The target is an SDR family oxidoreductase.

Target sequence: MGQGFQHERQSVWLLSRLVAKKMLEQKSGRIINITTVGAEKAELGMAAYGCSKAALKMLTRCMAREWAQYGINVNAVGPGLTRTDFSKPIWSNPEVAKHVAMAIPKGRLAEPEEIVGAVLFLASDAAGFITGQSIYVDGGTLTT

Starting minibinder sequence: SDEENKALMKYLAAVVIPFLNGKDEDEIDEEDEKLAEKIVEKYSKSEEKFPKITGAVVLQNAKGRVVLISSKSARKRLEELLKEQ

Folding the sequences together gives this model.
């Protein structure tokens, strides 16, 4: 791994500890990391991006293990392809949109509210026993 | 309270949406907030109340940026703690 991967992982870890200081004092909290389906598909050609997201996935597990005793849950949400300004070149072109949607088992891109829902759930007391986990909101993409 | 929970839900939604668009937290605009309100209103119309959002919530991305998202007060509290160091 190049310096970028080590710097990103170390920076997130260090900032996570500073952010969690108040949660550790209160013995309660929720940390939700945003990853991507790319954290699960170890594609060798996806270089620094894929590796950094996979490192954040592992960091999620490490933080959860370390802080569960303090009432702090640490989880990740991994979006699949989502209808955003970043993906507009995909969903604004009918031929590209059709081709890409065929690779998604649910046959469409996610809407942003579908990602927000997972974040809200993990932030709530309904998710109190869920820690160290990744929830992928991907329309089944990772089953393929 | 329910009002406090709804406010926290709105704040979290308002930050997640721009984050998915590659925006930083301080780039949140009125359109992002309106969309967040619409989404949270959808959840608020359930016959059952949405579960309580607990404590402070922090979102982080893998690009080495920390986006501190649970409420404006929690964000400001964290900024104060960082200055004390």
């Amino acid at each position: 791994m190049g310096q970028g991967f080590q710097h990103e992982r170390q920076s997130v870890w260090l900032l996570s500890r500073l952010v969690a200081k108040k949660m550790l004092e209160q013995k309660s909290g929720r940390i939700i990391n945003i990853t991507t389906v790319g954290a699960e598909k170890a594609e060798l050609g996806m270089a620094a991006y894929g590796c950094s997201k996979a490192a954040l996935k592992m960091l999620t597990r490490c933080m959860a293990r370390e802080w569960a005793q303090y009432g702090i849950n640490v989880n990740a949400v991994g979006p699949g392809l989502t209808r955003t300004d970043f993906s507009k070149p995909i969903w604004s072109n009918p031929e590209v949109a059709k081709h890409v949607a065929m690779a998604i088992p649910k046959g469409r891109l996610a809407e942003p509210e579908e990602i927000v829902g997972a974040v809200l759930f993990l932030a709530s007391d309904a998710a109190g026993f869920i820690t160290g986990q990744s929830i992928y909101v991907d329309g089944g993409t990772l089953t393929t | 309270s329910d009002e406090e929970n709804k406010a926290l839900m709105k704040y979290l939604a308002a930050v997640v949406i721009p984050f998915l668009n590659g925006k930083d937290e301080d780039e949140i605009d009125e359109e992002d907030e309106k969309l967040a309100e619409k989404i949270v209103e959808k959840y608020s119309k359930s016959e059952e109340k949405f579960p309580k959002i607990t404590g402070a919530v922090v979102l982080q991305n893998a690009k080495g940026r920390v986006v501190l998202i649970s409420s404006k007060s929690a964000r400001k509290r964290l900024e104060e703690l960082l200055k004390e160091q």

All structures and binding changes here are computed predictions, not lab measurements.

## Trial 1: N21K + A56V

The binder's Asn21, on helix 1, hydrogen bonds to the backbone of target Asp85. Its Ala56, on strand 1, touches target Met23 and pairs backbones with target Arg30. By the model's reckoning, the variant binds about as well as the starting design, which stays. Lys21 loses the hydrogen bond and Val56 keeps alanine's contacts, suggesting that the bond is dispensable here.

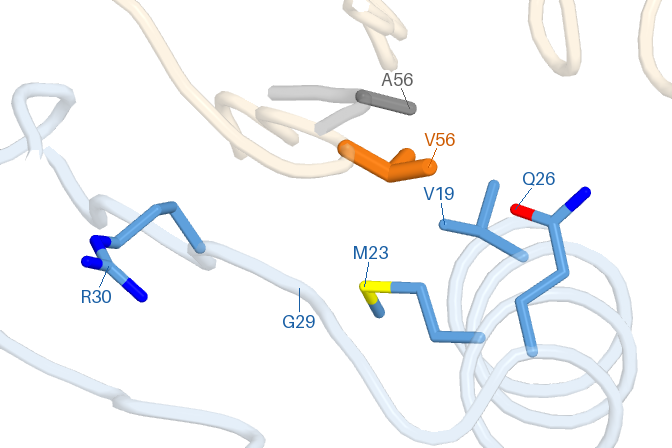
A56V near target Met23 and Arg30, with the old side chain gray, the new one orange and target residues blue. Only one of the repeated predictions is pictured each time, with dashes for its possible hydrogen bonds; some don't hold up in repeat predictions, and the text doesn't count them.

## Trial 2: G55S + A56P

Binder Gly55, in the loop just before Ala56 and its contact with target Met23, has no steady partner. My read on the prediction is a gain in affinity, and both swaps are kept. Ser55 hydrogen bonds to target Ser28, which Pro56 also reaches while retaining alanine's contacts. Both swaps restrict the backbone, so they may also steady the entry into strand 1.

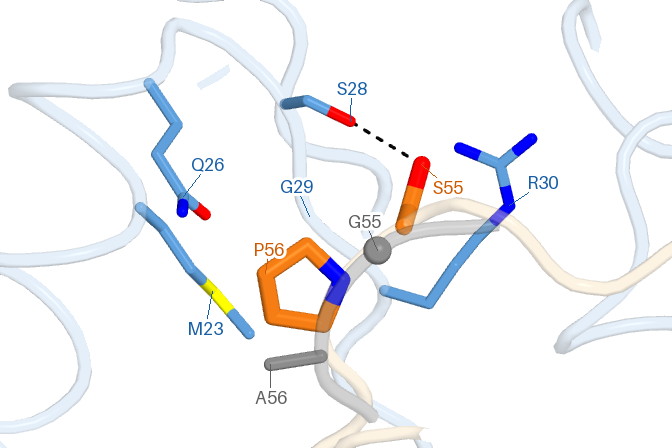
G55S + A56P beside target Met23, Ser28 and Gly29.

## Trial 3: L12I + L59I

Binder Leu12, on helix 1, rests on target Leu120, and binder Leu59, on strand 1, on target Ile32. The pair is predicted to help binding greatly and is carried forward. Ile12 keeps the same partner, while Ile59 shifts to target Ile34. Side chains branched near the backbone suit strands, which may favor Ile59, but neither swap is tested alone.

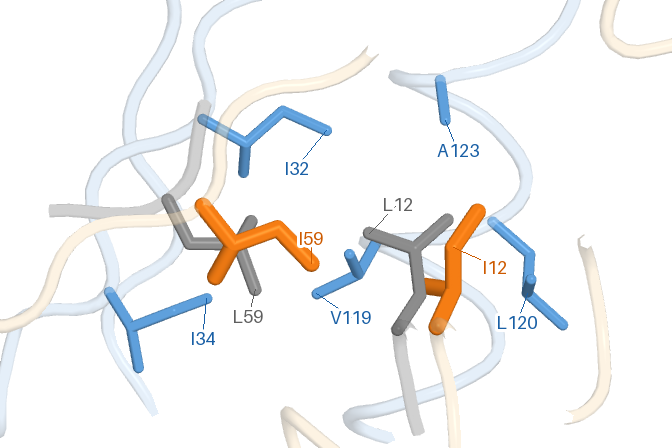
L12I + L59I with target Ile32, Ile34 and Leu120.

## Trial 4: I12L + V58L + L68P

Binder Ile12 touches target Leu120. On the binder's strands, Val58 nestles among target Val19, Met23 and Ile31, and Leu68 meets the same Val19. If these swaps go ahead, the best design so far is expected to remain much the better binder. Leu12 keeps its contact, Leu58 loses target Met23, and Pro68 adds target Leu15. Proline lacks a backbone NH and may disrupt strand 2 despite that added contact.

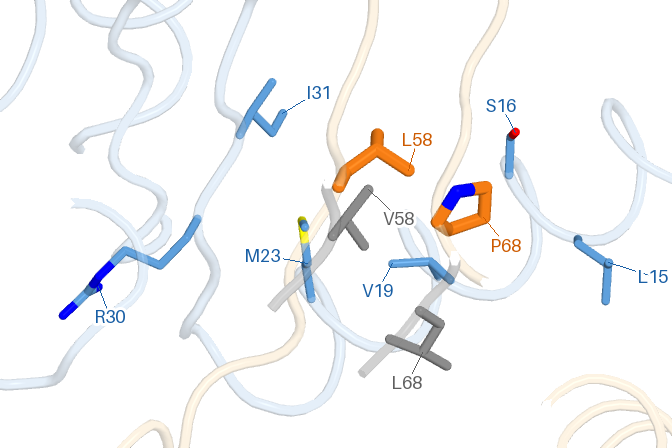
V58L + L68P near target Leu15, Val19 and Met23.

## Trial 5: K52W + P56Q + N61V

Binder Lys52 makes a backbone hydrogen bond with target Asp125, binder Pro56 lies against target Met23 and Ser28, and binder Asn61 grazes target Ile34. The model rates the variant a far weaker binder, so it is dropped. It cannot be placed reliably on the target, leaving no contacts to explain the loss.

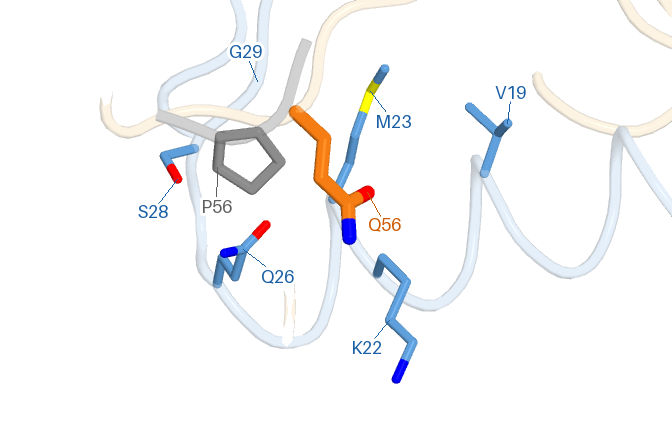
P56Q with target Met23, Gln26 and Ser28.

## Trial 6: F50W + I53L + V58L

In the binder's loop, Phe50 covers target Leu120 and Ile53 meets target Ala123 and Ser124. Binder Val58 contacts target Val19, Met23 and Ile31. The prediction reads as a loss in affinity, and nothing is kept. Trp50 and Leu53 retain their partners, but Leu58 again loses target Met23, hinting that leucine fits this site less well than valine.

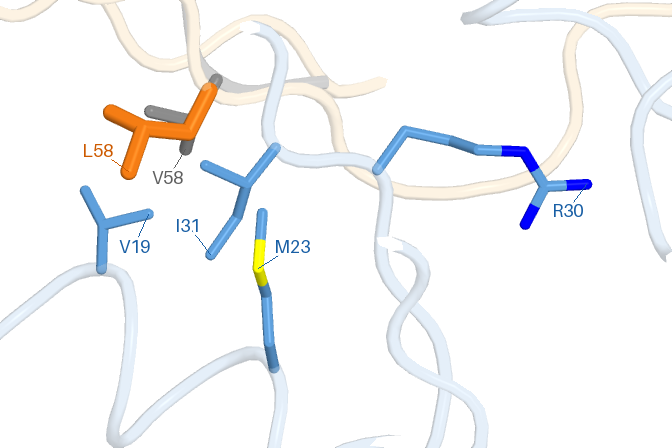
V58L among target Val19, Met23 and Ile31.

## Trial 7: V16F + F50M

Binder Val16, on helix 1, sits against target Val116 and Val119, and binder Phe50 against target Leu120. These swaps badly hurt predicted binding and are discarded. The model finds no dependable bound arrangement. A phenyl ring may be too bulky between the helices, though there are no contacts to confirm it.

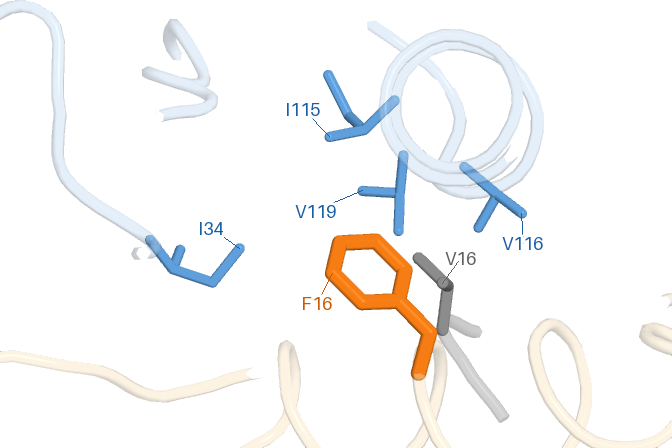
V16F facing target Val116 and Val119.

## Trial 8: F19L + E31D + P56W

In the binder, Phe19 brushes target Ile34, Glu31 on helix 2 has no steady partner, and Pro56 touches target Met23 and Ser28. Should these go in, the best design so far is predicted to stay ahead. Leu19 and Asp31 change little at the interface. Trp56 gains target Val19 and Lys22 but leaves Ser28, so its large ring may sit less well despite reaching further.

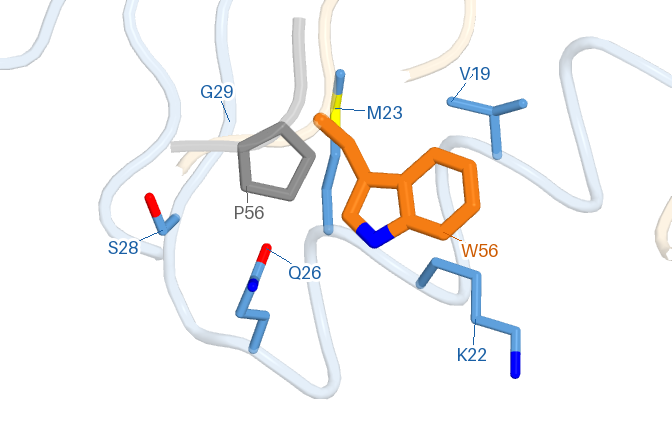
P56W near target Val19, Lys22, Met23 and Ser28.

## Trial 9: P18A + V66A + K72E

Binder Val66, on strand 2, leans on target Leu15, while binder Pro18 and Lys72, on helices 1 and 3, make no lasting contact. The model judges the variant a stronger binder, and it becomes the best design so far. Ala66 only skims target Leu15, and Ala18 and Glu72 stay off the target, so contacts do not explain the gain. Removing a proline may stabilize helix 1.

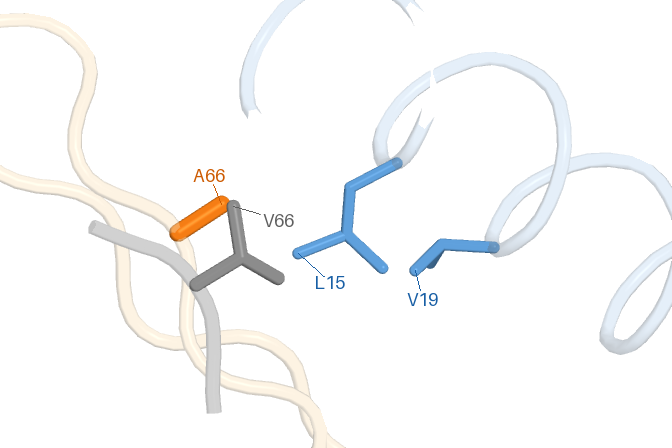
V66A beside target Leu15 and Val19.

## Trial 10: P56H + S70T + L78A

Binder Pro56 contacts target Met23 and Ser28, whereas binder Ser70 (strand 2) and Leu78 (helix 3) have no steady partners. My read on the model is a gain in affinity, and all three are kept.

His56 lies against target Met23 and Gln26, while Thr70 and Ala78 remain out of contact. Nearby, binder Thr54 regains a backbone bond to target Ala123, and binder Ser55 loses its bond to target Ser28. A better seated loop could account for the gain, but no swap is isolated.

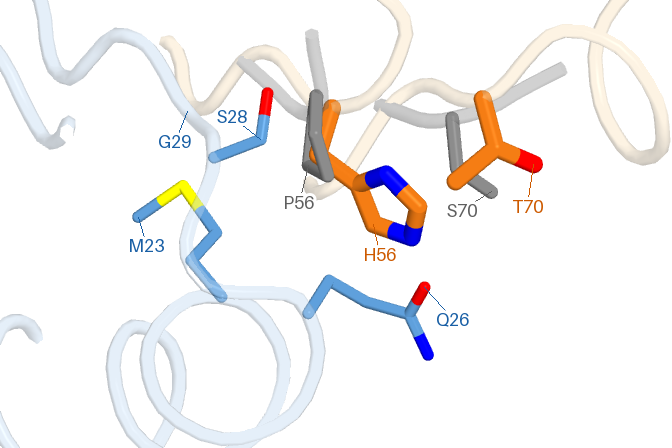
P56H + S70T with target Met23, Gln26 and Ser28.

## Trial 11: N21S + S55L + K63R

Binder Asn21 bonds to target Asp85. In the binder's loops, Ser55 now has no stable contact and Lys63 grazes target Glu8 and Val12. This set hurts modelled binding and is left behind. Ser21 loses the hydrogen bond, and Leu55 and Arg63 add nothing firm. Trial 1 loses that bond without a net cost, so the cause is unclear.

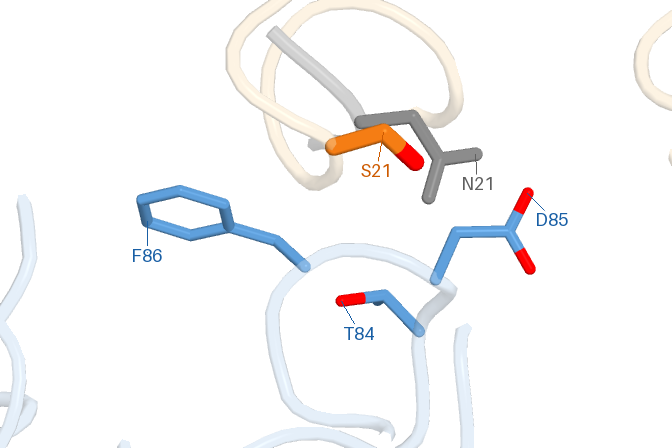
N21S near target Thr84, Asp85 and Phe86.

## Trial 12: A13D + I53K

Binder Ala13, on helix 1, lightly touches target Val116, and binder Ile53 rests on target Ala123 and Ser124. If both are swapped, the best design so far is expected to keep a wide lead. Asp13 presses against target Val116 and Leu120, Lys53 makes only faint contact, and binder Thr54 loses its bonds to target Ala123. Placing charges against this largely nonpolar surface is probably costly.

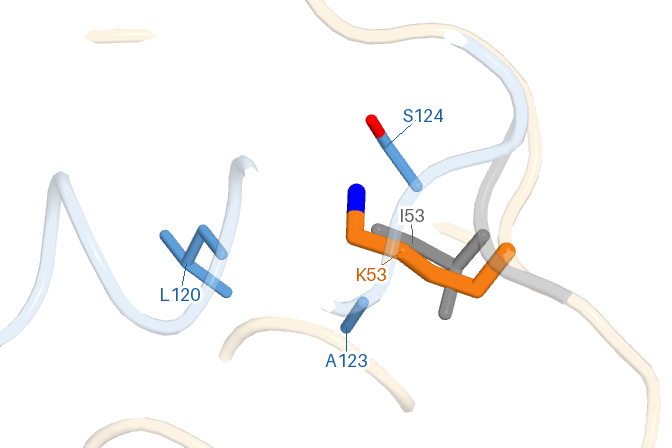
I53K beside target Leu120, Ala123 and Ser124.

## Trial 13: K52N + I59V

Binder Lys52 bonds through its backbone to target Asp125, and binder Ile59 now spans target Ile32 and Ile34. By the model's estimate, the variant roughly equals the best design so far, which stays. Asn52 preserves the bond, which needs no particular side chain. Val59 keeps only target Ile34, suggesting that a smaller branched residue can suffice.

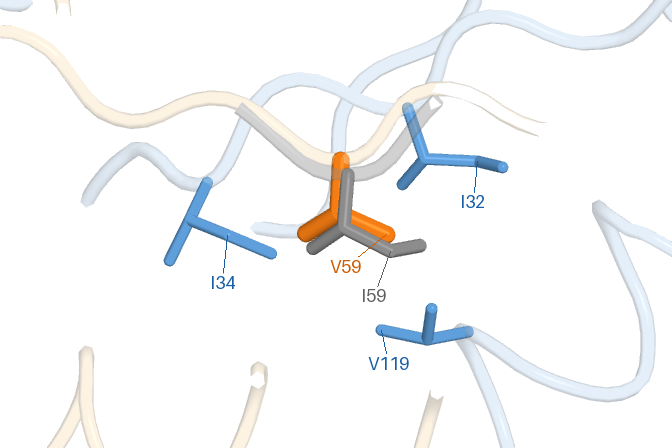
I59V with target Ile32 and Ile34.

## Trial 14: V16A + P51R

Binder Val16 bridges target Val116 and Val119, and the binder's loop residue Pro51 touches target Ala126. The prediction points to a large loss in affinity, so neither swap is kept. Ala16 no longer reaches target Val116, and Arg51 finds no steady partner. Lost nonpolar packing at either site is a plausible cause.

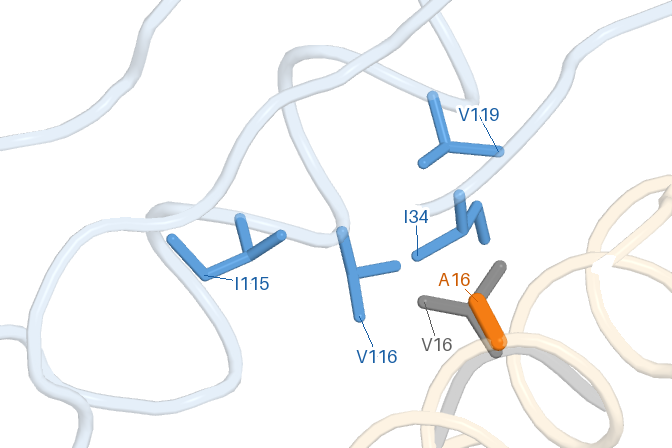
V16A opposite target Val116 and Val119.

## Trial 15: T54N + S55K

Binder Thr54 hydrogen bonds to target Arg30, Ala123 and Asp125, while its neighbor Ser55 is unengaged. The pair leaves predicted binding about the same and is not adopted. Asn54 keeps the backbone pairing with target Ala123 and trades the other bonds for one to target Ser28, which may compensate. Lys55 stays clear of the target.

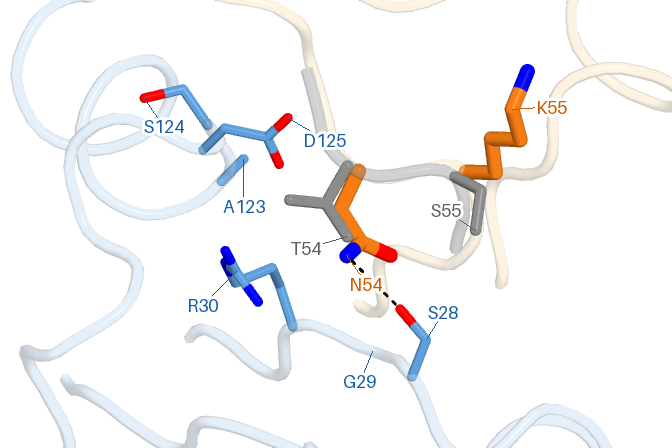
T54N + S55K near target Ser28, Arg30, Ala123 and Asp125.

## Trial 16: I12R + H56F

Binder Ile12 sits on target Leu120, and binder His56 on target Met23 and Gln26. If these go ahead, the best design so far is predicted to remain far stronger. Arg12 only brushes target Leu120 and Ala123, whereas Phe56 keeps histidine's partners and adds target Lys22. The charge at the hydrophobic patch seems the likelier problem.

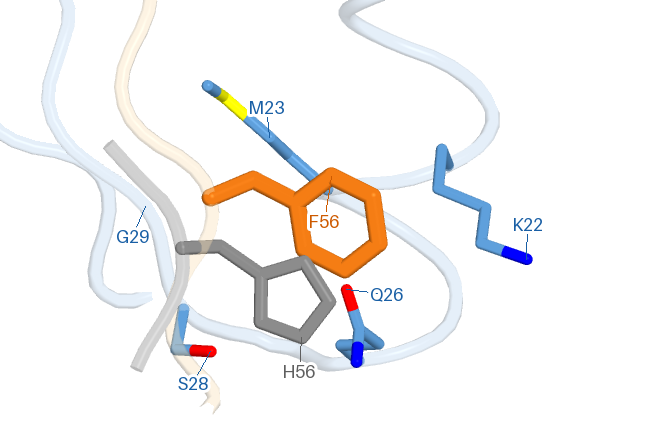
H56F beside target Lys22, Met23 and Gln26.

## Trial 17: Y43F + F50L + G64D

Binder Tyr43, on helix 2, joins binder Phe50 against target Leu120. The binder's Gly64, on strand 2, skims target Ser11, Val12 and Leu15. The model reckons the variant a weaker binder, and it is set aside. Phe43 holds target Leu120 and adds Gly117, but Leu50 loses contact and Asp64 merely grazes target Leu15. Thinner coverage of target Leu120 may contribute.

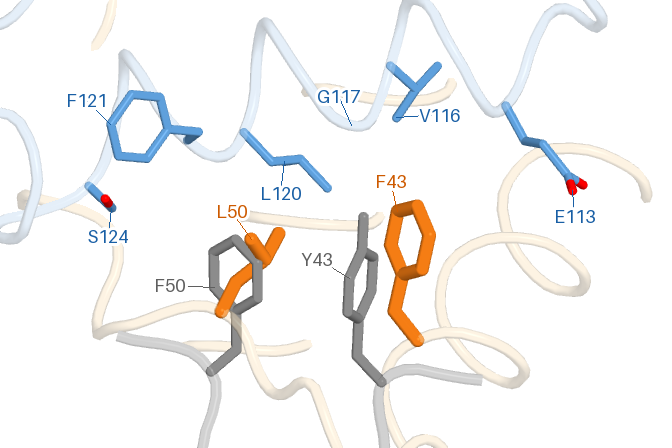
Y43F + F50L around target Gly117 and Leu120.

## Trial 18: L20Y + I39H + V58Y

Binder Leu20, on helix 1, meets target Pro79, Pro112 and Ile115. Binder Ile39, on helix 2, meets target Glu113 and Val116, and binder Val58 meets target Val19, Met23 and Ile31. I read the prediction as a loss in affinity, and the swaps are dropped.

Tyr20 hydrogen bonds to target Gly80 and Thr82 but leaves Ile115. His39 nearly disengages, and Tyr58 loses target Met23. The new bonds apparently fail to repay the lost packing.

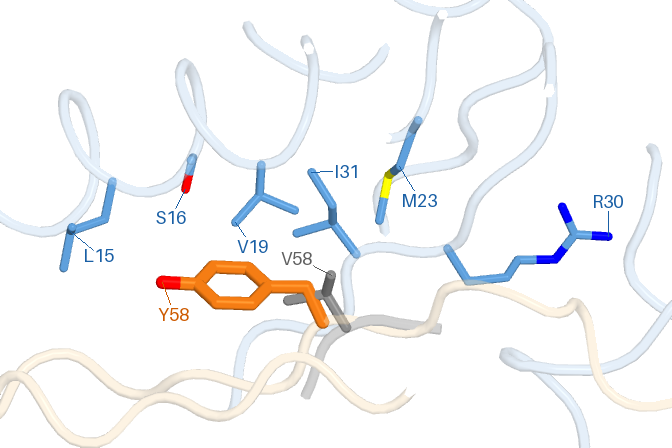
V58Y among target Val19, Met23 and Ile31.

## Trial 19: L20Y + G64S + L68M

Binder Leu20 again starts against target Pro79, Pro112 and Ile115. On binder strand 2, Gly64 skims the target helix around Val12, and Leu68 touches target Val19 and Lys22. The combination hurts computed binding and is not kept.

Tyr20 again bonds to target Gly80 and Thr82, Ser64 loses contact, and Met68 retains leucine's partners. In both Tyr20 variants, binder Asn21 and Leu35 lose their packing against target Asp85 and Pro112 respectively, so the ring may displace its neighbors.

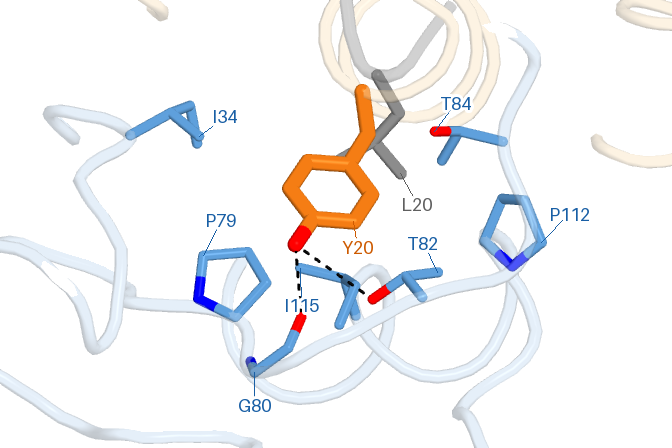
L20Y near target Pro79, Gly80, Thr82 and Pro112.

## The best design overall

The trial 10 design is the overall best and is predicted to bind far better than the start. It carries L12I + P18A + G55S + A56H + L59I + V66A + S70T + K72E + L78A.

Final sequence: SDEENKALMKYIAAVVIAFLNGKDEDEIDEEDEKLAEKIVEKYSKSEEKFPKITSHVVIQNAKGRAVLITSESARKRAEELLKEQ

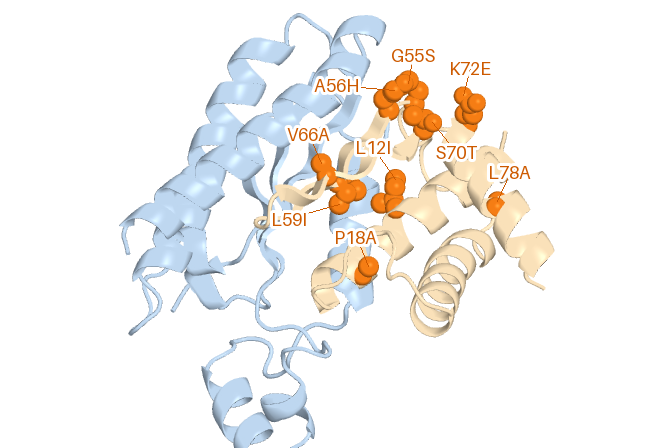
The final complex, with the target pale blue, the binder pale orange and side chains that differ from the start as orange spheres.

## What this target wants

The predictions favor a binder that pairs a strand with target Arg30, Ile32 and Ile34 and covers the hydrophobic surfaces on either side. Because swaps come in groups, preferences at single positions are inferences.

Along that binder strand, they favor compact branched side chains: valine at 58 and isoleucine or valine at 59. Binder Gln60 continues the pairing and bonds to target Asn33. Proline and histidine at binder position 56 both appear in improved designs.

Against the target stretch from Pro112 to Ser124, they favor nonpolar binder residues of fitting size: Ile12, Val16, Leu20, Ile39, Phe50 and Ile53, edged by a salt bridge from binder Lys42 to target Glu113. Binder positions 52 and 54 keep backbone bonds as asparagine and appear more tolerant.

They disfavor charges at binder positions 12, 13 and 53, a much larger or smaller residue at 16, bulkier residues at 20 and 58, replacement of Phe50, and proline at 68. Extra contacts or hydrogen bonds do not reliably improve predicted binding when existing hydrophobic packing is given up.